This site asks a binder to do two things at once. It is built mostly from helices, and greasy side chains (valine, leucine, methionine) lie close to polar and charged ones (asparagine, serine, aspartate, histidine). A binder therefore has to cover the greasy patches while giving the polar groups partners, all with a small surface.

The target is eukaryotic translation initiation factor 5, listed as coming from an unclassified Chryseobacterium; the sequence may be only one domain of it. The binder is a minibinder of 64 residues. Nothing here was measured: the structures and the effects on binding are all computed.

Target sequence: MSHSYLKKSQNTYDSGDVLRSNNMFNSSIHCYYYTCMQAMNHVFHIKENLTDSQIRDLSKTSESHNNAINRLVKIIGLSSRNALTVDLMKLKEKRQLADYREFLLDDDDSIESKGLCDNVMVQLNKIL

Starting binder sequence: MTEEEVEDLFDPEGRPKSREAFVAIMAEAGMDPDFAEQLFDMPPKIIVKVLRKNGFKKLRDPKQ

Here is the predicted structure of the unmutated complex.
Amino acid sequence: MSHSYLKKSQNTYDSGDVLRSNNMFNSSIHCYYYTCMQAMNHVFHIKENLTDSQIRDLSKTSESHNNAINRLVKIIGLSSRNALTVDLMKLKEKRQLADYREFLLDDDDSIESKGLCDNVMVQLNKIL
Amino acid sequence: MTEEEVEDLFDPEGRPKSREAFVAIMAEAGMDPDFAEQLFDMPPKIIVKVLRKNGFKKLRDPKQ
């Protein structure tokens, strides 16, 4: 069966690169953040045996992103001060600026967000 | 979702015809609906480039 959360994550990452290359920095940052969220869904599917329906249910609340990060921390056994958690929270905050504020973010913001995404993906790959 | 259904979302110049239909079909294909909303408003050449990264590799280039 193809539970392709990781493939969707890869597609989203590539979308971010296209957007950054075309100076759409706010949307690129959205993509780098969502890359991480989709990869975390893959972790939940593989490590906790959650079905697609259960994963969709995790996304239905306003706290869903914080809850997902906390769930990941419990799976890995990390402290909340671990670099993975810090990078995810930094990326989440940058995405909030990109999506919900009237800030025009720039290439440096996009480069930073891509770097945070890359660090997170390295750590997630270690537990897969 | 067929390639024909996706092609029908666009006018001959490559612009999406309907925001609601575009977002619904992209979300069904697994795209974040908030991202699909952002993508709808982008230039057609960028929409096509992004969609090709998302599994819609046979989309026609927008007319120039």

In the starting model, the binder's helix 3 and the loop before it faced the target's His30, Tyr34 and Cys31. Binder Asp32 hydrogen-bonded to His30 and lay against Tyr34, Phe35 covered Ser15, Leu19, His30 and Cys31, and Gln38 hydrogen-bonded to Ser27 and Asp99. Helix 4 ran along the target's Asp14, Ser15, Val18, Leu19, Asn22 and Met24, using Ile46, Lys49, Val50, Lys53 and Asn54. This design was the first running best.

### Round 1: positions 46 and 53

The variant with proline in place of Ile46 and arginine in place of Lys53 probably bound the target far worse than the running best, which stayed as it was. Ile46 had covered the target's Asn22 and Met24, and Lys53 had lain against Asp14 and Val18. The variant gave no dependable placement on the target. Proline tends to disrupt helices, which may have contributed, but the two mutations were not separated.

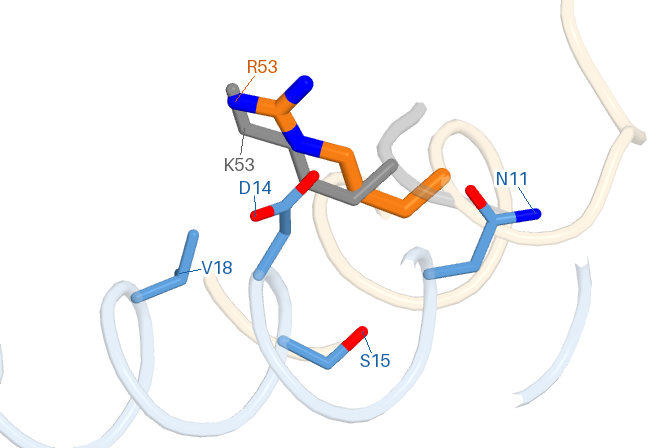
Arginine in place of Lys53 on the binder, with the old side chain gray, the new one orange, and target residues Asn11, Asp14, Ser15 and Val18 blue. In every panel, a dashed line is a polar contact in that particular model; the description keeps to bonds found in a majority of the models.

### Round 2: positions 32 and 35

With asparagine in place of Asp32 and tyrosine in place of Phe35, the interface was plausibly far less stable than before, and the running best was kept. Asp32 had served the target's His30 and Tyr34, while Phe35 had filled the space around Ser15, Leu19, His30 and Cys31. No trustworthy arrangement was predicted afterward. One possible reason is that tyrosine brought a polar hydroxyl into a contact phenylalanine had made with a plain ring.

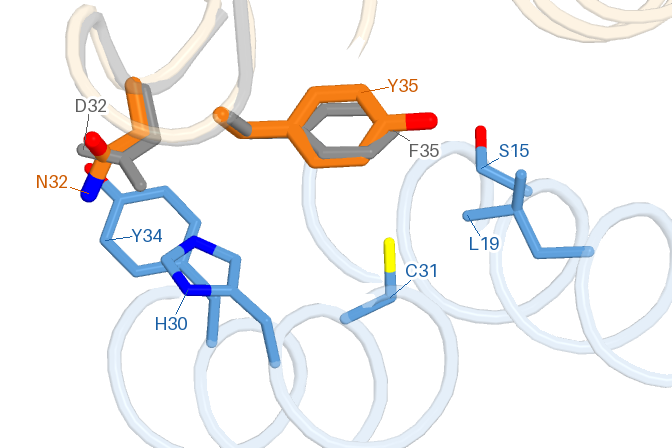
Tyrosine in place of Phe35 and asparagine in place of Asp32, laid onto the earlier design's pose, with target residues Ser15, Leu19, His30, Cys31 and Tyr34.

### Round 3: positions 34 and 46

Phenylalanine in place of Asp34, together with threonine in place of Ile46, was predicted to weaken binding greatly, so the running best did not change. Asp34 had only grazed the target's His30, Arg95 and Tyr100, whereas Ile46 had a firm contact with Asn22 and Met24. The predicted complex lost its definition. Threonine is more polar than isoleucine, perhaps a poorer match for Met24, though the phenylalanine may share the blame.

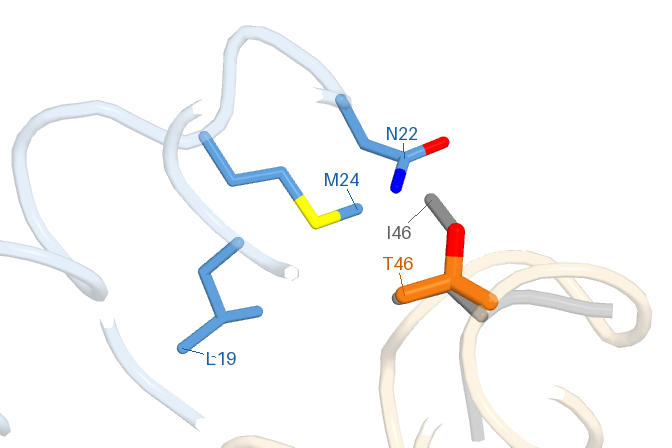
Threonine in place of Ile46, with target residues Leu19, Asn22 and Met24.

### Round 4: positions 43 and 46

Scored next was the variant with lysine in place of Pro43 and valine in place of Ile46; the predicted verdict was strongly detrimental, and the running best stood. Both original side chains had touched the target's Met24, and Ile46 had also covered Asn22. The variant could not be placed with confidence. Lysine's charge may have suited greasy Met24 badly, but valine is also smaller than isoleucine, and the round cannot tell the two effects apart.

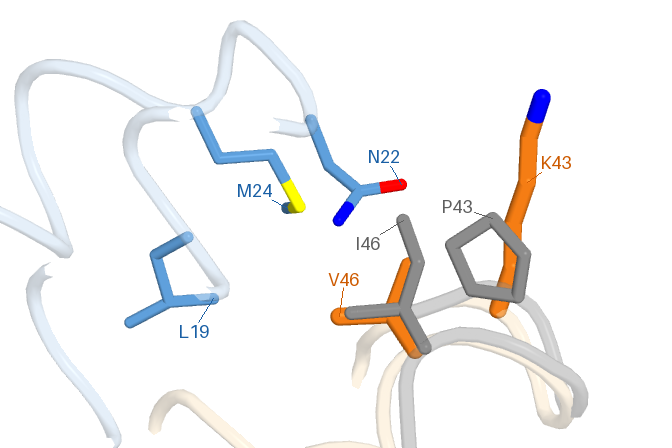
Valine in place of Ile46 and lysine in place of Pro43, with target residues Leu19, Asn22 and Met24.

### Round 5: positions 1 and 32

On the matter of valine in place of Met1 and glutamate in place of Asp32, predicted binding improved, and this variant became the running best. Residue 1 had no steady contact with the target before or after. Glutamate kept both of aspartate's contacts, the hydrogen bond to the target's His30 and the packing against Tyr34. The listed contacts therefore do not explain the gain, nor do they show which mutation produced it.

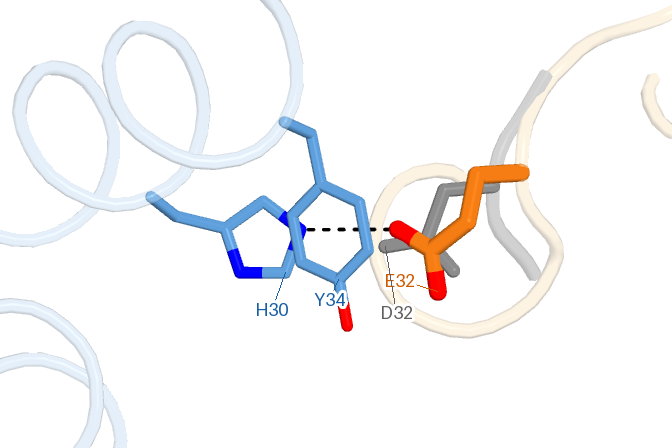
Glutamate in place of Asp32, with target residues His30 and Tyr34.

### Round 6: positions 32 and 46

The variant with leucine in place of Glu32 and tyrosine in place of Ile46 probably bound the target far worse, and the running best was retained. Glu32 had been hydrogen-bonded to the target's His30 and packed on Tyr34; Ile46 had covered Asn22 and Met24. Neither set of contacts could be recovered from a reliable model. Leucine's side chain cannot hydrogen-bond, which may have left His30 without its partner, while the bulk of tyrosine is a second suspect.

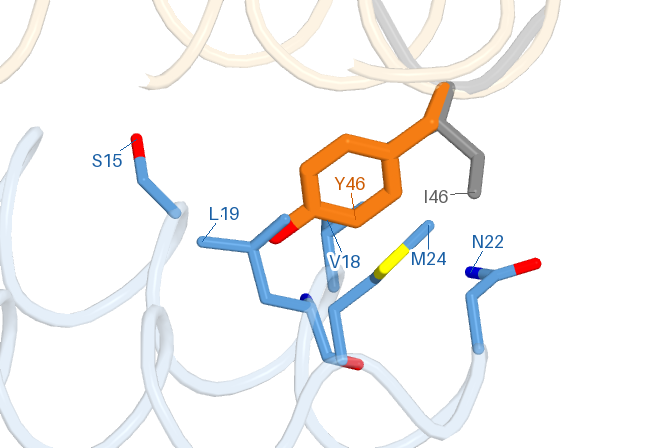
Tyrosine in place of Ile46, laid onto the earlier design's pose, with target residues Ser15, Val18, Leu19, Asn22 and Met24.

### Round 7: positions 36 and 49

With valine in place of Ala36 and glutamine in place of Lys49, the interface was plausibly more stable than before, and both mutations were carried into the running best. Residue 36 made no steady contact with the target in either version. At position 49, lysine had lain against the target's Val18; glutamine kept that contact and added a hydrogen bond to Asn22. That new bond is a likely source of the gain, since glutamine's uncharged amide suits asparagine's, but a contribution from Val36 cannot be excluded.

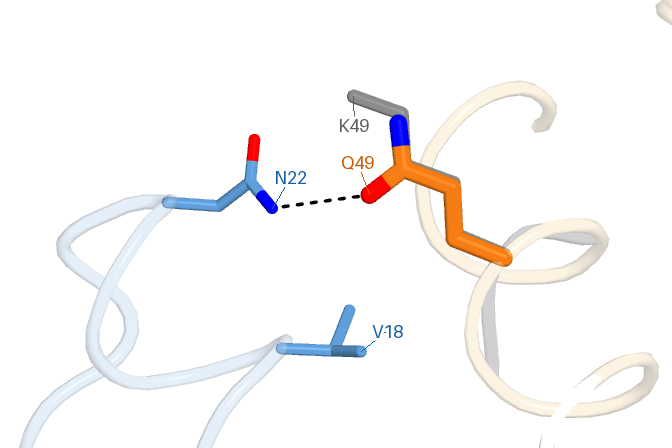
Glutamine in place of Lys49, with target residues Val18 and Asn22.

### Round 8: positions 49 and 54

Asparagine in place of Gln49, with tyrosine in place of Asn54, was predicted to weaken binding greatly, leaving the running best untouched. Gln49 had reached the target's Val18 and Asn22, and Asn54 had hydrogen-bonded to Ser15. The new version had no settled position on the target. Tyrosine is much larger than asparagine and may not have fitted beside Ser15; the shorter side chain at 49 may also have mattered.

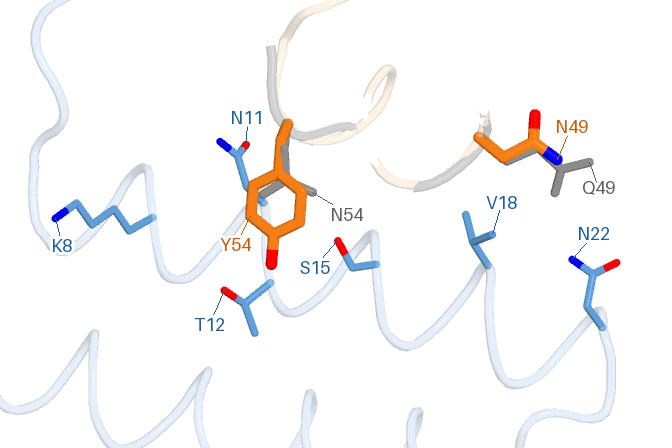
Tyrosine in place of Asn54 and asparagine in place of Gln49, laid onto the earlier design's pose, with target residues Lys8, Asn11, Thr12, Ser15, Val18 and Asn22.

### Round 9: positions 35 and 49

Scored next was the variant with leucine in place of Phe35 and threonine in place of Gln49; the predicted verdict was detrimental, and the running best remained. This time the complex could be modelled clearly. Leucine held only the target's Cys31, giving up Ser15, Leu19 and His30. Threonine still touched Val18 but lost the hydrogen bond to Asn22. Both replacements are smaller than the originals, which probably explains the reduced coverage.

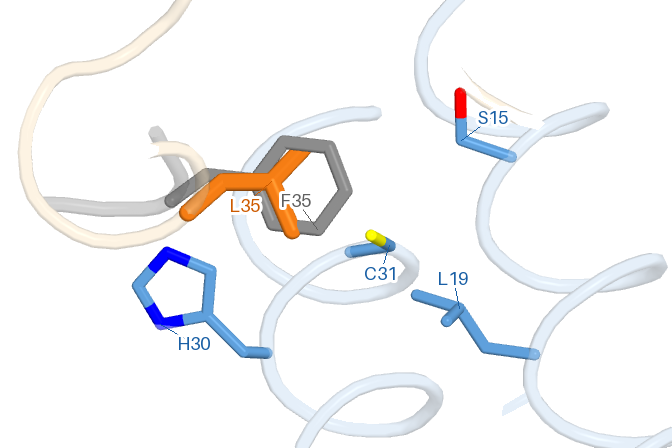
Leucine in place of Phe35, with target residues Ser15, Leu19, His30 and Cys31.

### Round 10: positions 38 and 42

On the matter of serine in place of Gln38 and leucine in place of Met42, predicted binding suffered badly, and the running best was not replaced. Gln38 had hydrogen-bonded to the target's Ser27 and Asp99, and Met42 had packed on Leu19. The model no longer supported a definite interface. Serine is polar but much shorter than glutamine, so it may have failed to reach both partners; the effect of Leu42 alone is unknown.

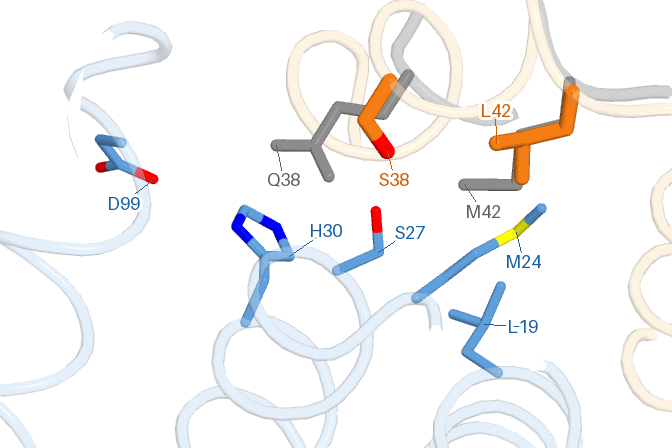
Leucine in place of Met42 and serine in place of Gln38, with target residues Leu19, Met24, Ser27, His30 and Asp99.

### Round 11: positions 34 and 53

The variant with asparagine in place of Asp34 and tyrosine in place of Lys53 probably bound the target far worse, so the running best held. Asp34 had made only a light contact with the target's His30, while Lys53 had rested on Asp14 and Val18. No convincing pose emerged. Tyrosine lacks lysine's positive charge, which may have been useful near acidic Asp14. Arginine, which keeps that charge, had failed too, but in company with a proline.

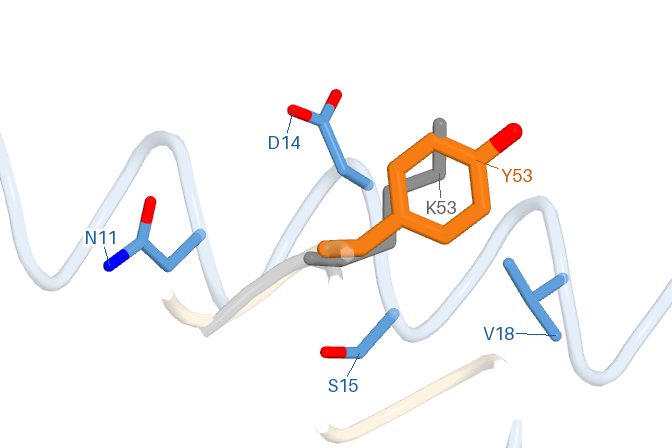
Tyrosine in place of Lys53, laid onto the earlier design's pose, with target residues Asn11, Asp14, Ser15 and Val18.

### Round 12: positions 38 and 49

With leucine in place of Gln38 and tyrosine in place of Gln49, the interface was plausibly far less stable, and the running best stayed in place. Two glutamines had been replaced: one hydrogen-bonded to the target's Ser27 and Asp99, the other to Asn22 while covering Val18. The prediction offered no firm substitute for either. Leucine cannot form side-chain hydrogen bonds, so Ser27 and Asp99 were probably left unsatisfied.

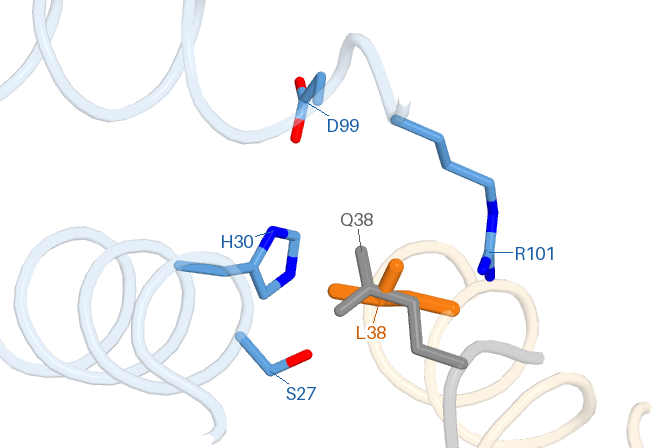
Leucine in place of Gln38, with target residues Ser27, His30, Asp99 and Arg101.

### Round 13: positions 29 and 50

Tyrosine in place of Ala29, combined with asparagine in place of Val50, was predicted to weaken binding greatly, and the running best went forward unaltered. Ala29 had used its backbone to hydrogen-bond to the target's His3, and Val50 had packed against Val18 and Leu19. The binding arrangement became uncertain. Asparagine's polar amide is a poor match for two greasy neighbors, a plausible cause, though the bulky Tyr29 was never tested alone.

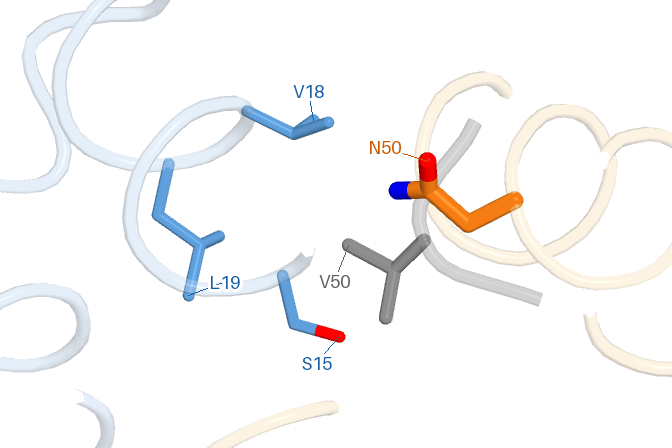
Asparagine in place of Val50, laid onto the earlier design's pose, with target residues Ser15, Val18 and Leu19.

### Round 14: positions 29 and 35

Scored next was the variant with leucine in place of both Ala29 and Phe35; the predicted verdict was strongly detrimental, and the running best survived. Leu29 lost the backbone hydrogen bond to the target's His3 and merely brushed Met1 and His3. Leu35 again kept only Cys31. Elsewhere, binder Asp34 gained a contact with His30, but Gln38 lost its bond to Asp99. Leucine has no aromatic ring and is smaller than phenylalanine, which may explain the thinner coverage at 35.

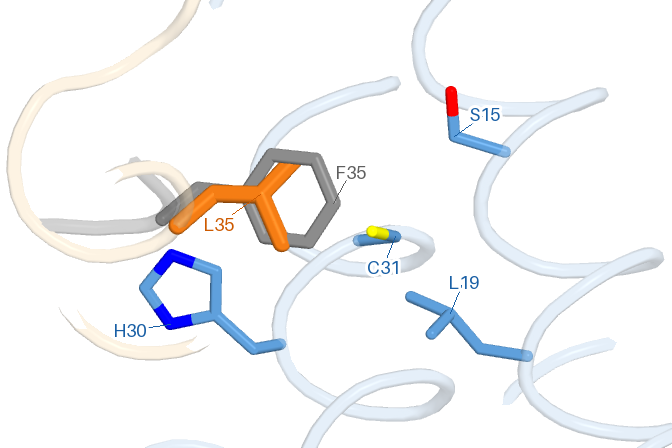
Leucine in place of Phe35, with target residues Ser15, Leu19, His30 and Cys31.

### Round 15: positions 32 and 46

On the matter of aspartate in place of Glu32 and leucine in place of Ile46, predicted binding suffered badly, and the running best was kept. Asp32 held its hydrogen bond to the target's His30 but lost Tyr34. Leu46 kept Asn22 and Met24 and even added Leu19. Yet Gln49 lost both Val18 and Asn22, and Val50 lost Val18. Leucine's different shape may have shifted helix 4, so a local gain came with wider losses.

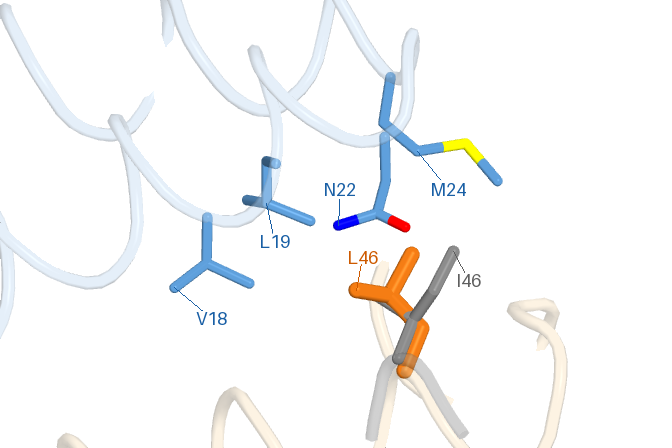
Leucine in place of Ile46, with target residues Val18, Leu19, Asn22 and Met24.

### Round 16: positions 41 and 54

The variant with serine in place of Asp41 and phenylalanine in place of Asn54 probably bound the target worse, and the running best was unchanged. Asp41 had formed a salt bridge with the target's Arg101; Ser41 made no steady contact. Phe54 exchanged the hydrogen bond to Ser15 for packing on Asn11, and Val50 lost Val18. Serine carries no charge to pair with Arg101, a likely part of the loss.

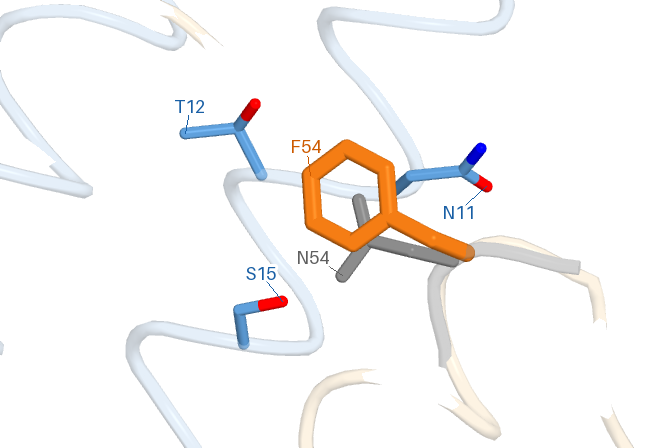
Phenylalanine in place of Asn54, with target residues Asn11, Thr12 and Ser15.

### Round 17: positions 30 and 32

With alanine in place of Gly30 and serine in place of Glu32, the interface was plausibly far less stable, and the running best prevailed. Ala30 packed on the target's Lys8, which glycine had scarcely met. Ser32, however, lost both His30 and Tyr34, and Phe35 lost Ser15. Serine is short and uncharged, so it probably could not replace glutamate's reach; the small gain at Lys8 did not compensate.

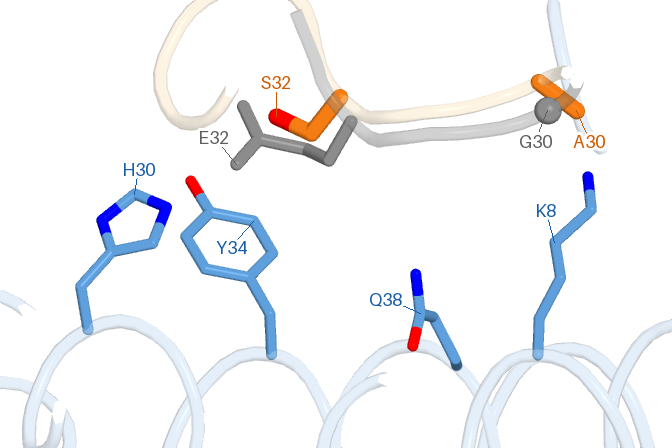
Serine in place of Glu32 and alanine in place of Gly30, with target residues Lys8, His30, Tyr34 and Gln38.

### Round 18: positions 32 and 41

Aspartate in place of Glu32, together with asparagine in place of Asp41, was predicted to weaken binding, and the running best was not displaced. Asp32 again kept the target's His30 but lost Tyr34. Asn41 lost the salt bridge with Arg101, as expected for a side chain without a negative charge. The shares of the two mutations remain unresolved.

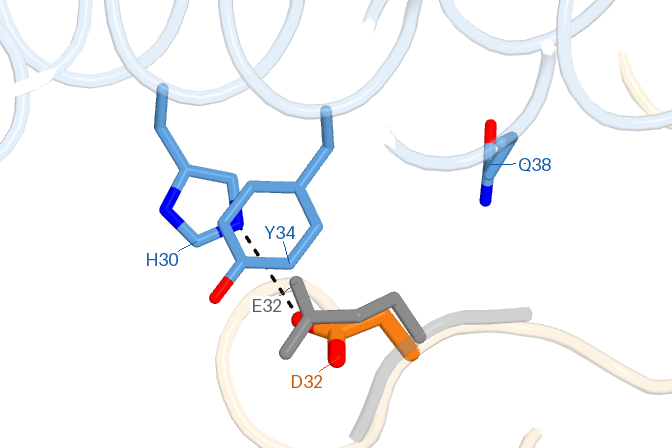
Aspartate in place of Glu32, with target residues His30, Tyr34 and Gln38.

### The final design

The overall best was the round 7 design, which carries Val1, Glu32, Val36 and Gln49. It was predicted to bind far better than the starting design.

Final binder sequence: VTEEEVEDLFDPEGRPKSREAFVAIMAEAGMEPDFVEQLFDMPPKIIVQVLRKNGFKKLRDPKQ

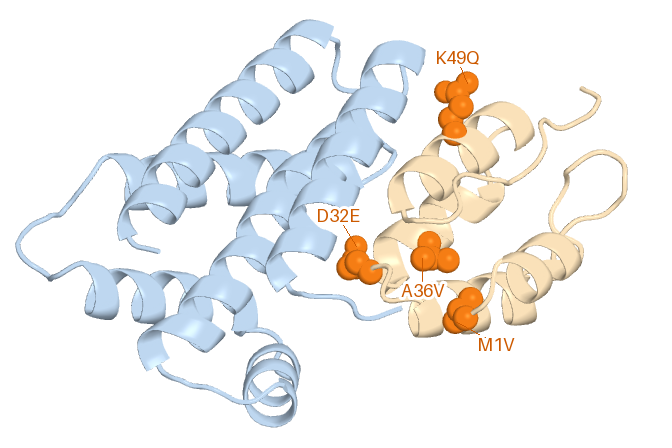
The whole final complex, with the target pale blue, the binder pale orange, and the side chains that differ from the start shown as orange spheres.

### What this target wants from a binder

The predictions favor a binder that matches each part of the site in kind. Facing the target's His30 and Tyr34, position 32 favored glutamate; aspartate, leucine and serine all did worse in its place. Position 35 favored phenylalanine, whose broad ring covered Ser15, Leu19, His30 and Cys31, while leucine twice kept only Cys31.

Along helix 4, greasy side chains suited positions 46 and 50, facing Met24, Leu19 and Val18. Isoleucine at 46 outlasted proline, threonine, valine, tyrosine and leucine. Glutamine at 49 combined cover for Val18 with a hydrogen bond to Asn22. Lysine at 53, near Asp14, and asparagine at 54, bonded to Ser15, were also best left alone.

At the edge, glutamine at 38 served Ser27 and Asp99, and a negative charge at 41 paired with Arg101. The predictions advise against shortening or neutralizing these polar partners, putting polar groups against the greasy patch, or enlarging Ala29, whose backbone met His3.

Every round changed two positions, so these are leanings, not isolated effects. The least certain are those for 29, 50 and 53, where a partner mutation could account for much of the loss.